# Mutating a nanobody against a Naegleria kinase regulatory subunit

The target was the cyclin-dependent kinases regulatory subunit from Naegleria, a member of a family of small proteins that partner with cell-cycle kinases. The site combined a helical surface with the protein's N-terminus, and the binder was a 126-residue nanobody (VHH).

Target sequence: MSEDISKEFNYSDKYYDDQNEYRHVTLPREFGNRVFKHFDGKLLAEEEWRGIGIEMSRGWVHYGYSPSEHHILLFYRKFSGNGVTPRVKQEQQYQKIIEERETL

Starting nanobody: QVQLVESGGGLVQAGGSLRLSCAVSGRTSSVLITGWFRQAPGKEREFVATINWILGETLYADSVKGRFTISRDTAKNMVFLQMNSLKIEDTALYYCAVGVSLVNRNLRDPDAYHYWGQGTQVTVSS

This is the structural model for those sequences.
């Protein structure tokens, strides 16, 4: 009679640098601390973090645990979507503002 | 890869006890659940018990509740099945099984398990 603990996972919004997208996944504290102990503080391969119930698209890499909050797992992925990085989005937003001024 | 070796089977009189062991080796960090299944001649493999390696939670078949106890020794990567008050109908080949995913699985279903041992025979006589 195992409850589906993964329904209690919290997935952060994505955040970006020039090259990568990031997110973190917060596990329930007790479960997350047991995960940390089970894996002996090591990084989880994709099969492993999928095995504990984390569901994300392909390409995400577990690269760390939040300091002092080991139930929070940190992930990165090379930016790969049809979207643009925050720098490009900011540049596009600026151009949109310029265009709006020209029509006023 | 995960390898499993069962031991502890044998011949026992009805009402007696046995303790089965399952030694788990290889990529043991991947192991999230370990279960015991059994198969009697002419019957399908049936679920006996399982234990979750993260939370320590256990699940038992109704036919063995109160008589069998599954446990683990995390340091030694071992799983045990203590079988008490054995009945003739408990006679079967007992398999240890390992699963590497907790997601959306019926833990009573053999398909939830990815690696299997060769089995150890338990024979209960009158």
């Amino acid at each position: 009679m195992s409850e589906d603990i993964s329904k209690e996972f919290n997935y952060s919004d994505k955040y970006y640098d020039d090259q990568n997208e990031y997110r973190h996944v917060t596990l329930p504290r007790e479960f997350g601390n047991r995960v940390f102990k089970h894996f002996d503080g090591k990084l989880l391969a994709e099969e492993e973090w999928r095995g504990i119930g984390i569901e994300m698209s392909r390409g995400w890499v577990h690269y760390g645990y939040s300091p002092s909050e080991h139930h929070i797992l940190l992930f990165y992925r090379k930016f790969s979507g049809n979207g643009v990085t925050p720098r490009v989005k900011q540049e596009q937003q600026y151009q949109k503002i310029i265009e709006e001024r020209e029509t006023l | 890869q995960v390898q499993l070796v069962e031991s502890g089977g044998g011949l026992v009189q009805a009402g007696g006890s046995l303790r089965l062991s399952c030694a788990v080796s290889g990529r043991t960090s991947s192991v999230l659940i370990t279960g015991w299944f059994r198969q009697a001649p002419g019957k399908e493999r049936e679920f006996v018990a399982t234990i979750n390696w993260i939370l320590g939670e256990t699940l038992y078949a109704d036919s063995v509740k109160g008589r069998f106890t599954i446990s683990r020794d995390t340091a030694k990567n071992m799983v045990f099945l203590q079988m008490n008050s054995l009945k003739i109908e408990d006679t079967a080949l007992y398999y240890c099984a390992v699963g590497v995913s907790l997601v959306n699985r019926n833990l009573r279903d053999p398909d939830a398990y990815h690696y299997w041992g060769q089995g150890t025979q338990v024979t209960v006589s009158s």

Numbering runs sequentially along each chain, without an antibody scheme. At the start, the nanobody's CDR1 loop lay against target His38, Phe39, Glu48, Gly51 and Ile52. CDR2 covered target Met1 and the helix from Phe31 to His38, while CDR3 met Gly51 and Gly53.

All structures and outcomes here were computed, and none was measured. A script chose mutations in the nanobody, and each mutant was compared with the template, meaning the best design up to that point.

## Leu55 to Glu, Glu57 to Asp

In CDR2, Leu55 packed against target Phe31 and made a backbone hydrogen bond to Arg34, while Glu57 grazed target Met1. The prediction scored this mutant as inconsequential, and the template stayed.

Glu55 kept both contacts, probably because its carbon stem could stand in for leucine. Asp57 only brushed target Ser2, and the nanobody's Ile54 lost its backbone bond to target Arg34.

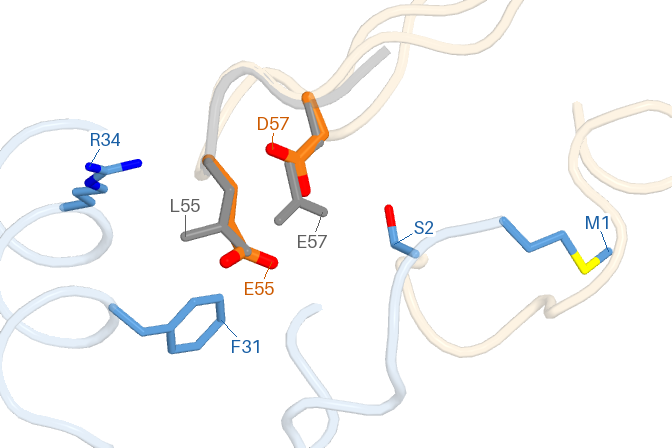
Leu55 to Glu and Glu57 to Asp near target Met1, Ser2, Phe31 and Arg34, with old side chains gray, new ones orange and target residues blue. The close-ups each come from a single predicted structure, whose polar contacts are dashed; the text follows the consensus of the predictions, so the two can differ.

## Val31 to Gly, Leu107 to Ile

Val31 in CDR1 made a backbone hydrogen bond to target His38, and Leu107 in CDR3 skimmed target Ser2. The pair likely left complex formation unaffected and was not kept.

Gly31 preserved the bond, which needed no side chain, while Ile107 had no stable contact. Elsewhere in the nanobody, Leu32 gained packing on target His38 and Ile54 lost its bond to target Arg34.

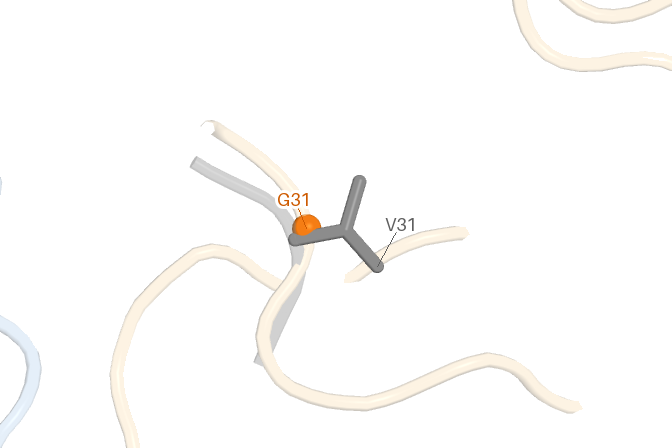
Val31 to Gly, with no target residue near enough to draw.

## Leu32 to Tyr, Ile54 to Trp, Leu55 to Glu

Leu32 in CDR1 rested on target Gly51 and Ile52. Ile54 nestled among target Phe31, Arg34, Val35 and His38, with Leu55 beside it on Phe31. This mutant was predicted to be strongly affinity-lowering and was dropped.

The nanobody could no longer be placed reliably. Since Glu55 had been tolerated, the likelier cause was crowding by one or both aromatic rings.

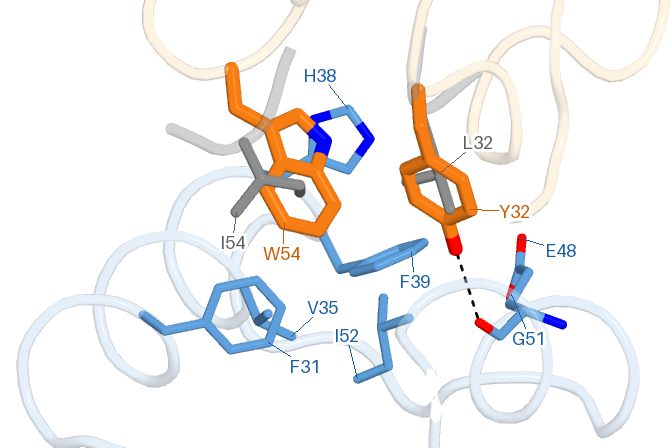
Ile54 to Trp and Leu32 to Tyr among target Phe31, Val35, His38, Phe39, Gly51 and Ile52.

## Ser29 to Asn, Val103 to Arg, Asn104 to Pro

Ser29 in CDR1 packed on target Phe39 and hydrogen-bonded to Glu48. In CDR3, Val103 lay on target Gly53 and Asn104 grazed target Asp4. The predicted outcome for target engagement was an improvement, and this mutant became the template.

Arg103 formed a salt bridge with target Glu55. Asn29 stayed on target Phe39 and added a backbone bond to His38, while neighboring Ser30 took over the bond to target Glu48. Pro104 made no lasting contact but may have stiffened the loop. The charge pairing plausibly helped, though no mutation was tested alone.

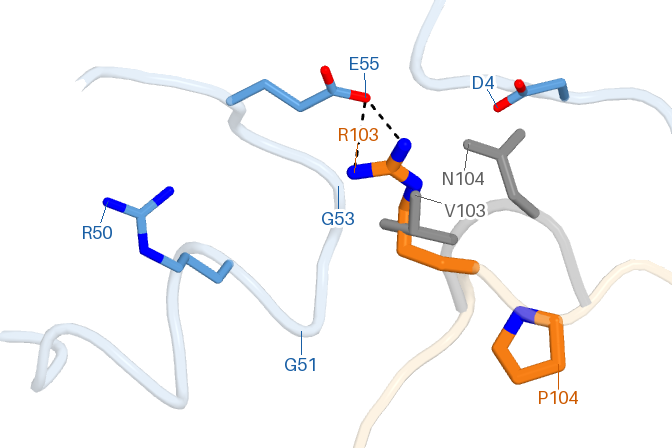
Val103 to Arg and Asn104 to Pro near target Asp4, Gly53 and Glu55.

## Asn29 to Leu, Leu32 to Ile

Asn29 touched target His38 and Phe39, and Leu32 lay on target Gly51 and Ile52. The computed verdict was detrimental, so the template stood.

Ile32 held the same contacts, whereas Leu29 kept the backbone bond but lost Phe39. A small polar residue may have suited position 29 better, though branching at 32 could also have mattered.

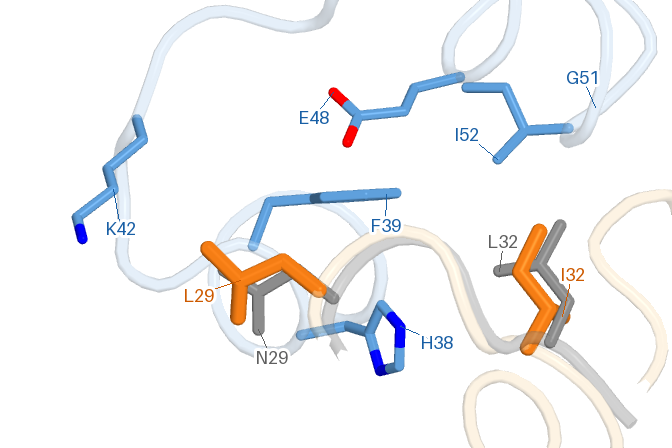
Asn29 to Leu and Leu32 to Ile beside target His38, Phe39, Gly51 and Ile52.

## Arg27 to Glu, Leu102 to Phe

Arg27 in CDR1 lightly touched target Ala45 and Glu48. Leu102 in CDR3 packed on target Phe31 and paired backbone to backbone with Gly51. These mutations likely disfavored complex formation severely and were discarded.

No trustworthy binding orientation emerged. Glu27 may have been repelled by target Glu48, or Phe102 may have been too bulky for the backbones to meet.

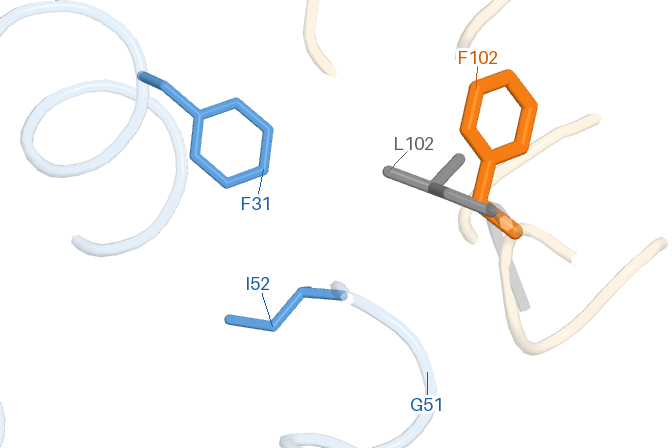
Leu102 to Phe, overlaid on the template's pose, with target Phe31, Gly51 and Ile52.

## Arg27 to Tyr, Val100 to Pro

Arg27 still skirted target Ala45 and Glu48, while Val100 in CDR3 brushed target Glu47 and Gly51. The model marked this mutant as affinity-enhancing, making it the new template.

Tyr27 hydrogen-bonded to target Glu48, replacing the bond from Ser30. Pro100 remained peripheral, but the nanobody's Leu32 gained target His38 and its Leu102 gained target Ile52. Arg103 left target Glu55 for the backbone of target Glu3. Proline may have shaped CDR3 favorably, although its effect could not be separated from tyrosine's.

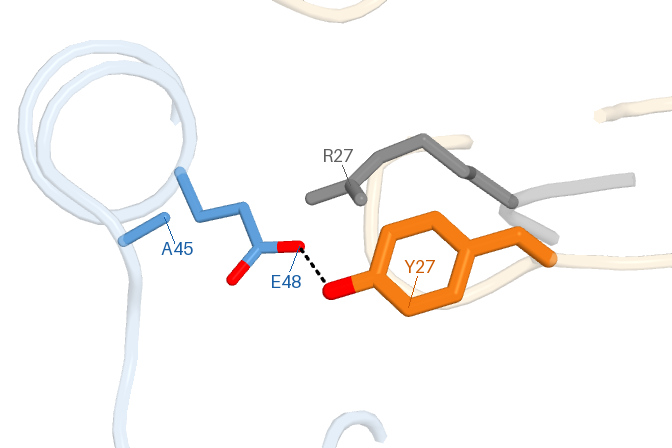
Arg27 to Tyr beside target Ala45 and Glu48.

## Asn29 to Ile, Ile54 to Tyr

Asn29 sat against target His38 and Phe39. Ile54 packed among target Phe31, Val35 and His38, its backbone bonded to Arg34. The predicted outcome was a large loss, and neither mutation was retained.

The model found no convincing complex. Tyrosine may have overfilled the space at 54, but a hydrophobic residue at 29 was also suspect.

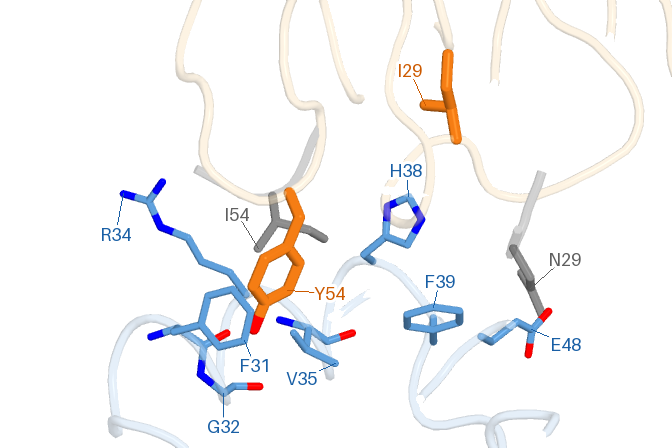
Ile54 to Tyr and Asn29 to Ile, overlaid on the template's pose, near target Phe31, Val35, His38 and Phe39.

## Ile54 to Asn, Leu55 to Phe, Arg103 to Trp

Ile54 and Leu55 shared target Phe31, while Arg103 bonded to the backbone of target Ser2 and Glu3 and leaned on Asp4. The prediction scored the trio as highly detrimental, leaving the template unchanged.

The nanobody's position became uncertain. Polar Asn54 in a greasy spot, extra bulk at 55 and the loss of arginine beside acidic residues were all possible causes.

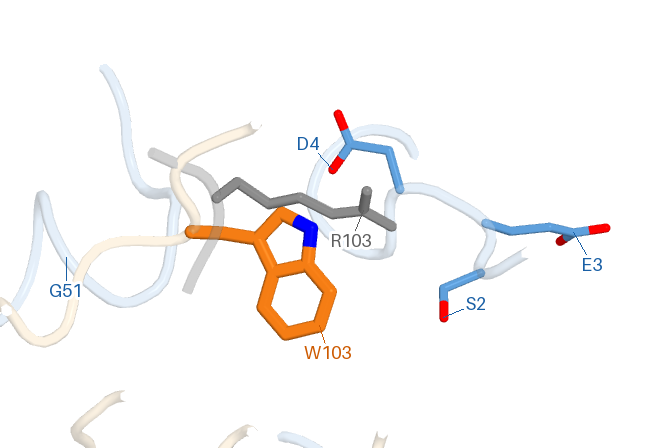
Arg103 to Trp, overlaid on the template's pose, by target Ser2, Glu3 and Asp4.

## Tyr27 to Arg, Asn29 to Ser

Tyr27 bonded to target Glu48, and Asn29 met target His38 and Phe39. Restoring the starting residues likely left complex formation much as it was, so the template stayed.

Arg27 now formed a salt bridge with Glu48, and Ser29 matched asparagine's contacts. Both positions apparently allowed alternatives, which suggested that the earlier gains owed more to the CDR3 mutations.

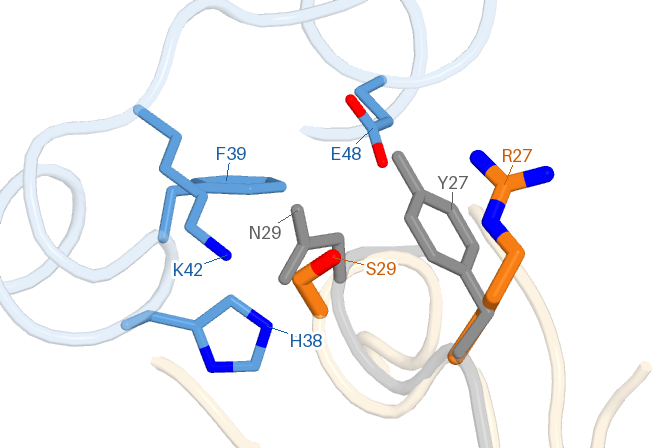
Asn29 to Ser and Tyr27 to Arg near target His38, Phe39 and Glu48.

## Asn29 to Met, Ile54 to Thr, Arg103 to His

These residues anchored different loops: Asn29 at target His38 and Phe39, Ile54 at target Phe31 and Val35, and Arg103 at the target's N-terminus. The mutant was predicted to be sharply affinity-lowering and was set aside.

It yielded no dependable placement. Threonine offered less nonpolar surface, histidine lacked arginine's reach and steady charge, and methionine made position 29 hydrophobic. Any of these could have contributed.

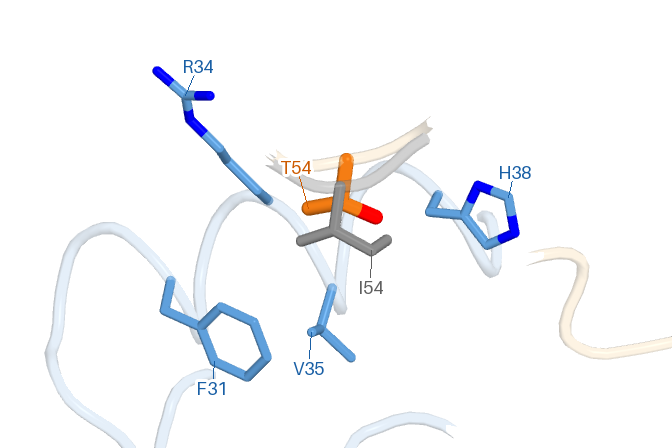
Ile54 to Thr, overlaid on the template's pose, among target Phe31, Arg34, Val35 and His38.

## Leu55 to Glu, Glu57 to Asp

In the current template, Leu55 packed on target Phe31 and Glu57 hydrogen-bonded to target Ser2. The predicted outcome for target engagement was a gain, and the pair was carried forward.

Glu55 packed on target Ile5 as well as Phe31 and made a backbone bond to Arg34. Asp57 lay against target Met1 and bonded to both the side chain and backbone of Ser2. The same pair had been neutral in the starting design, so the intervening mutations may have positioned the target's N-terminus where the shorter acid could grip it.

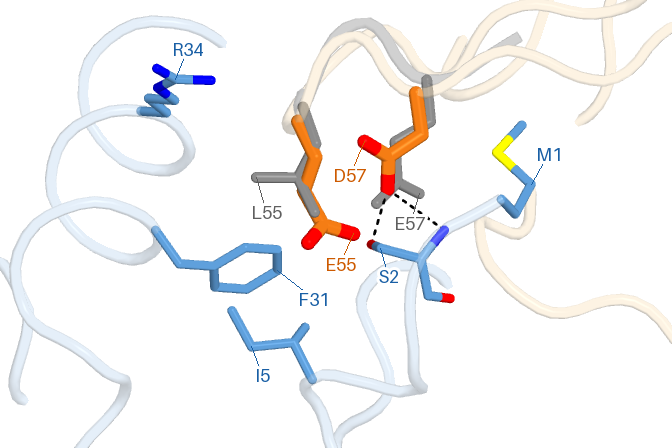
Leu55 to Glu and Glu57 to Asp with target Met1, Ser2, Ile5, Phe31 and Arg34.

## Asp111 to Ser, His114 to Asn

Both residues lay late in CDR3, without sustained target contact. The computed verdict was detrimental, and the mutant was dropped.

Neither replacement engaged the target, so the contacts did not explain the loss. An effect on loop shape was possible.

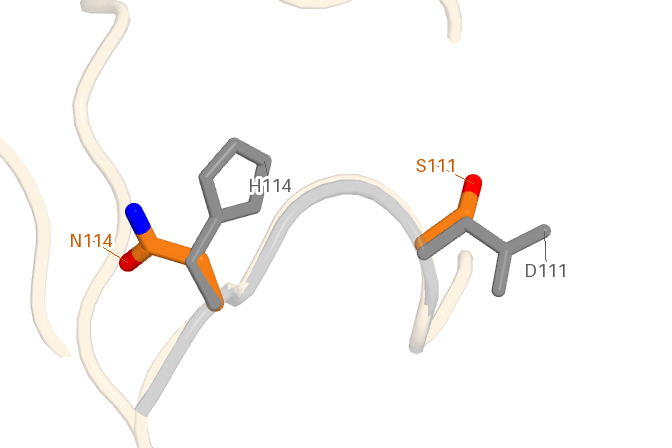
Asp111 to Ser and His114 to Asn, with no target residue close enough to show.

## Asn29 to Leu, Pro104 to Ser, Ala112 to Ser

Asn29 contacted target His38 and Phe39, while Pro104 and Ala112 in CDR3 had no steady partners. The combination likely disfavored complex formation heavily and was not adopted.

Leu29 retained both contacts, and neither serine gained any. However, the nanobody's Arg103 lost its hold on target Glu3 and Asp4. Pro104 may have been bracing that neighbor, although Leu29 had also appeared in an earlier loss.

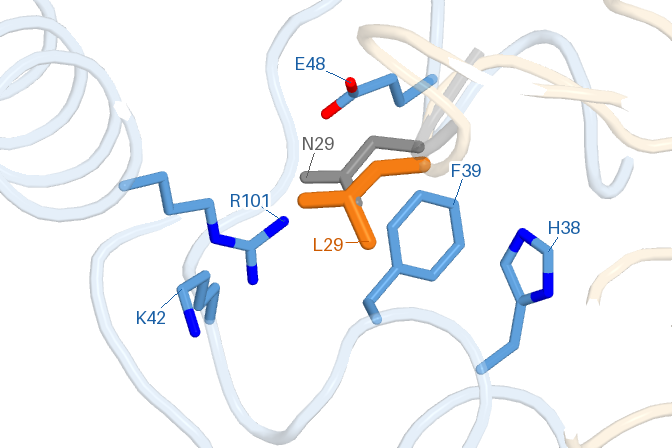
Asn29 to Leu near target His38, Phe39 and Glu48, with the template overlaid on the mutant's pose.

## Ala112 to Ser, His114 to Asn

Neither CDR3 residue had a regular contact with the target. The model marked this mutant as affinity-preserving, and the template remained.

The new side chains also made no lasting contact. Their tolerance pointed to Ser111, and to Leu29 or Ser104, as the likelier causes of the preceding losses.

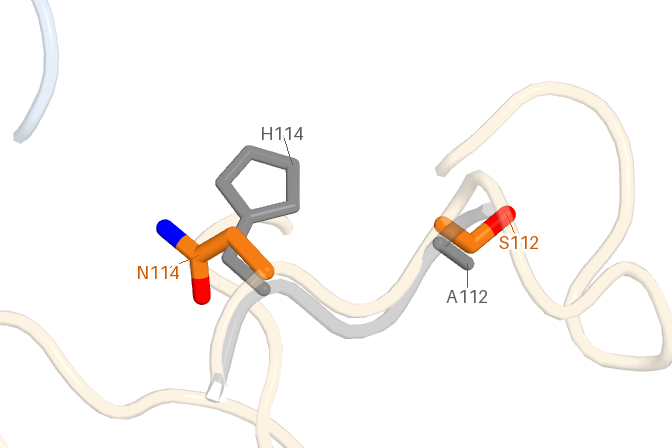
Ala112 to Ser and His114 to Asn, with no target residue within drawing range.

## Asp57 to Leu, Leu107 to Ile

Asp57 bonded to target Ser2, and both it and Leu107 packed on target Met1. The predicted outcome was a loss, so neither mutation was kept.

Leu57, whose side chain cannot hydrogen-bond, only grazed Met1, and Ile107 lost steady contact. A looser hold on the target's N-terminus was the likely cost.

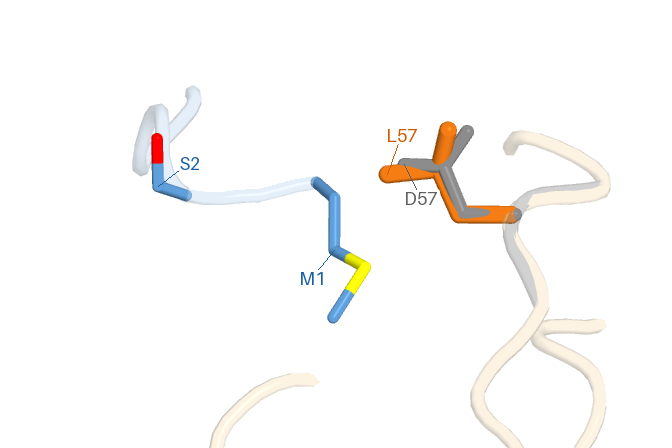
Asp57 to Leu beside target Met1 and Ser2.

## Ser101 to Asp, Leu102 to Tyr

In CDR3, Ser101 brushed target Gly51, while Leu102 packed on target Phe31 and Ile52 and paired with the Gly51 backbone. The prediction scored this mutant as strongly detrimental, and the template held.

Asp101 still only brushed Gly51. Tyr102 kept leucine's contacts and reached target Ile5, but the nanobody shifted: its Ile54 lost target Val35, and its Asp57 lost a bond to target Ser2. The larger ring may have pried CDR2 out of place, though the added charge at 101 could have contributed.

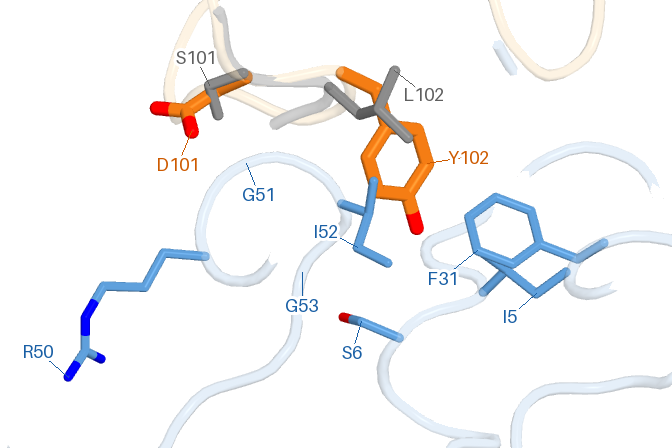
Leu102 to Tyr and Ser101 to Asp near target Ile5, Phe31, Gly51 and Ile52.

## The best design

The best design differed from the start by carrying Tyr27, Asn29, Glu55, Asp57, Pro100, Arg103 and Pro104. It was predicted to bind far better, with a confidently modelled interface.

Final nanobody: QVQLVESGGGLVQAGGSLRLSCAVSGYTNSVLITGWFRQAPGKEREFVATINWIEGDTLYADSVKGRFTISRDTAKNMVFLQMNSLKIEDTALYYCAVGPSLRPRNLRDPDAYHYWGQGTQVTVSS

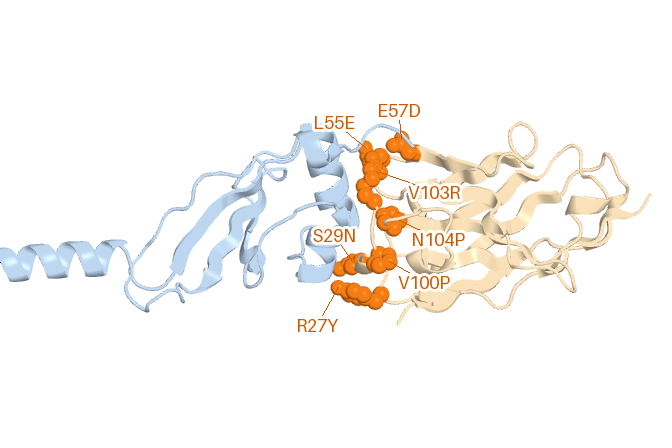
The final complex, with the target pale blue, the nanobody pale orange and the mutated side chains as orange spheres.

## What this target wants

The predictions favored medium-sized aliphatic side chains at the center: nanobody Ile54 against target Phe31, Val35 and His38, Leu102 against target Phe31 and Ile52, and Leu32 against target His38, Gly51 and Ile52. Backbone hydrogen bonds to target Arg34, His38 and Gly51 accompanied this packing.

Around the edge they favored mostly polar residues. Nanobody position 27 took Tyr or Arg facing target Glu48, and position 29 took Asn or Ser. At the target's N-terminus, the preferred set was Glu55 by target Ile5, Asp57 bonding to target Ser2, Leu107 on target Met1 and Arg103 in a final salt bridge with target Asp4. Prolines at 100 and 104, and Asp111, may have supported CDR3 indirectly.

The predictions disfavored mutants with aromatic rings at nanobody positions 32, 54 or 102, polar residues at 54, hydrophobic residues at 29 or 57, an acid at 27, or a replacement for Arg103. Because mutations always came in groups, each of these cautions remained an inference.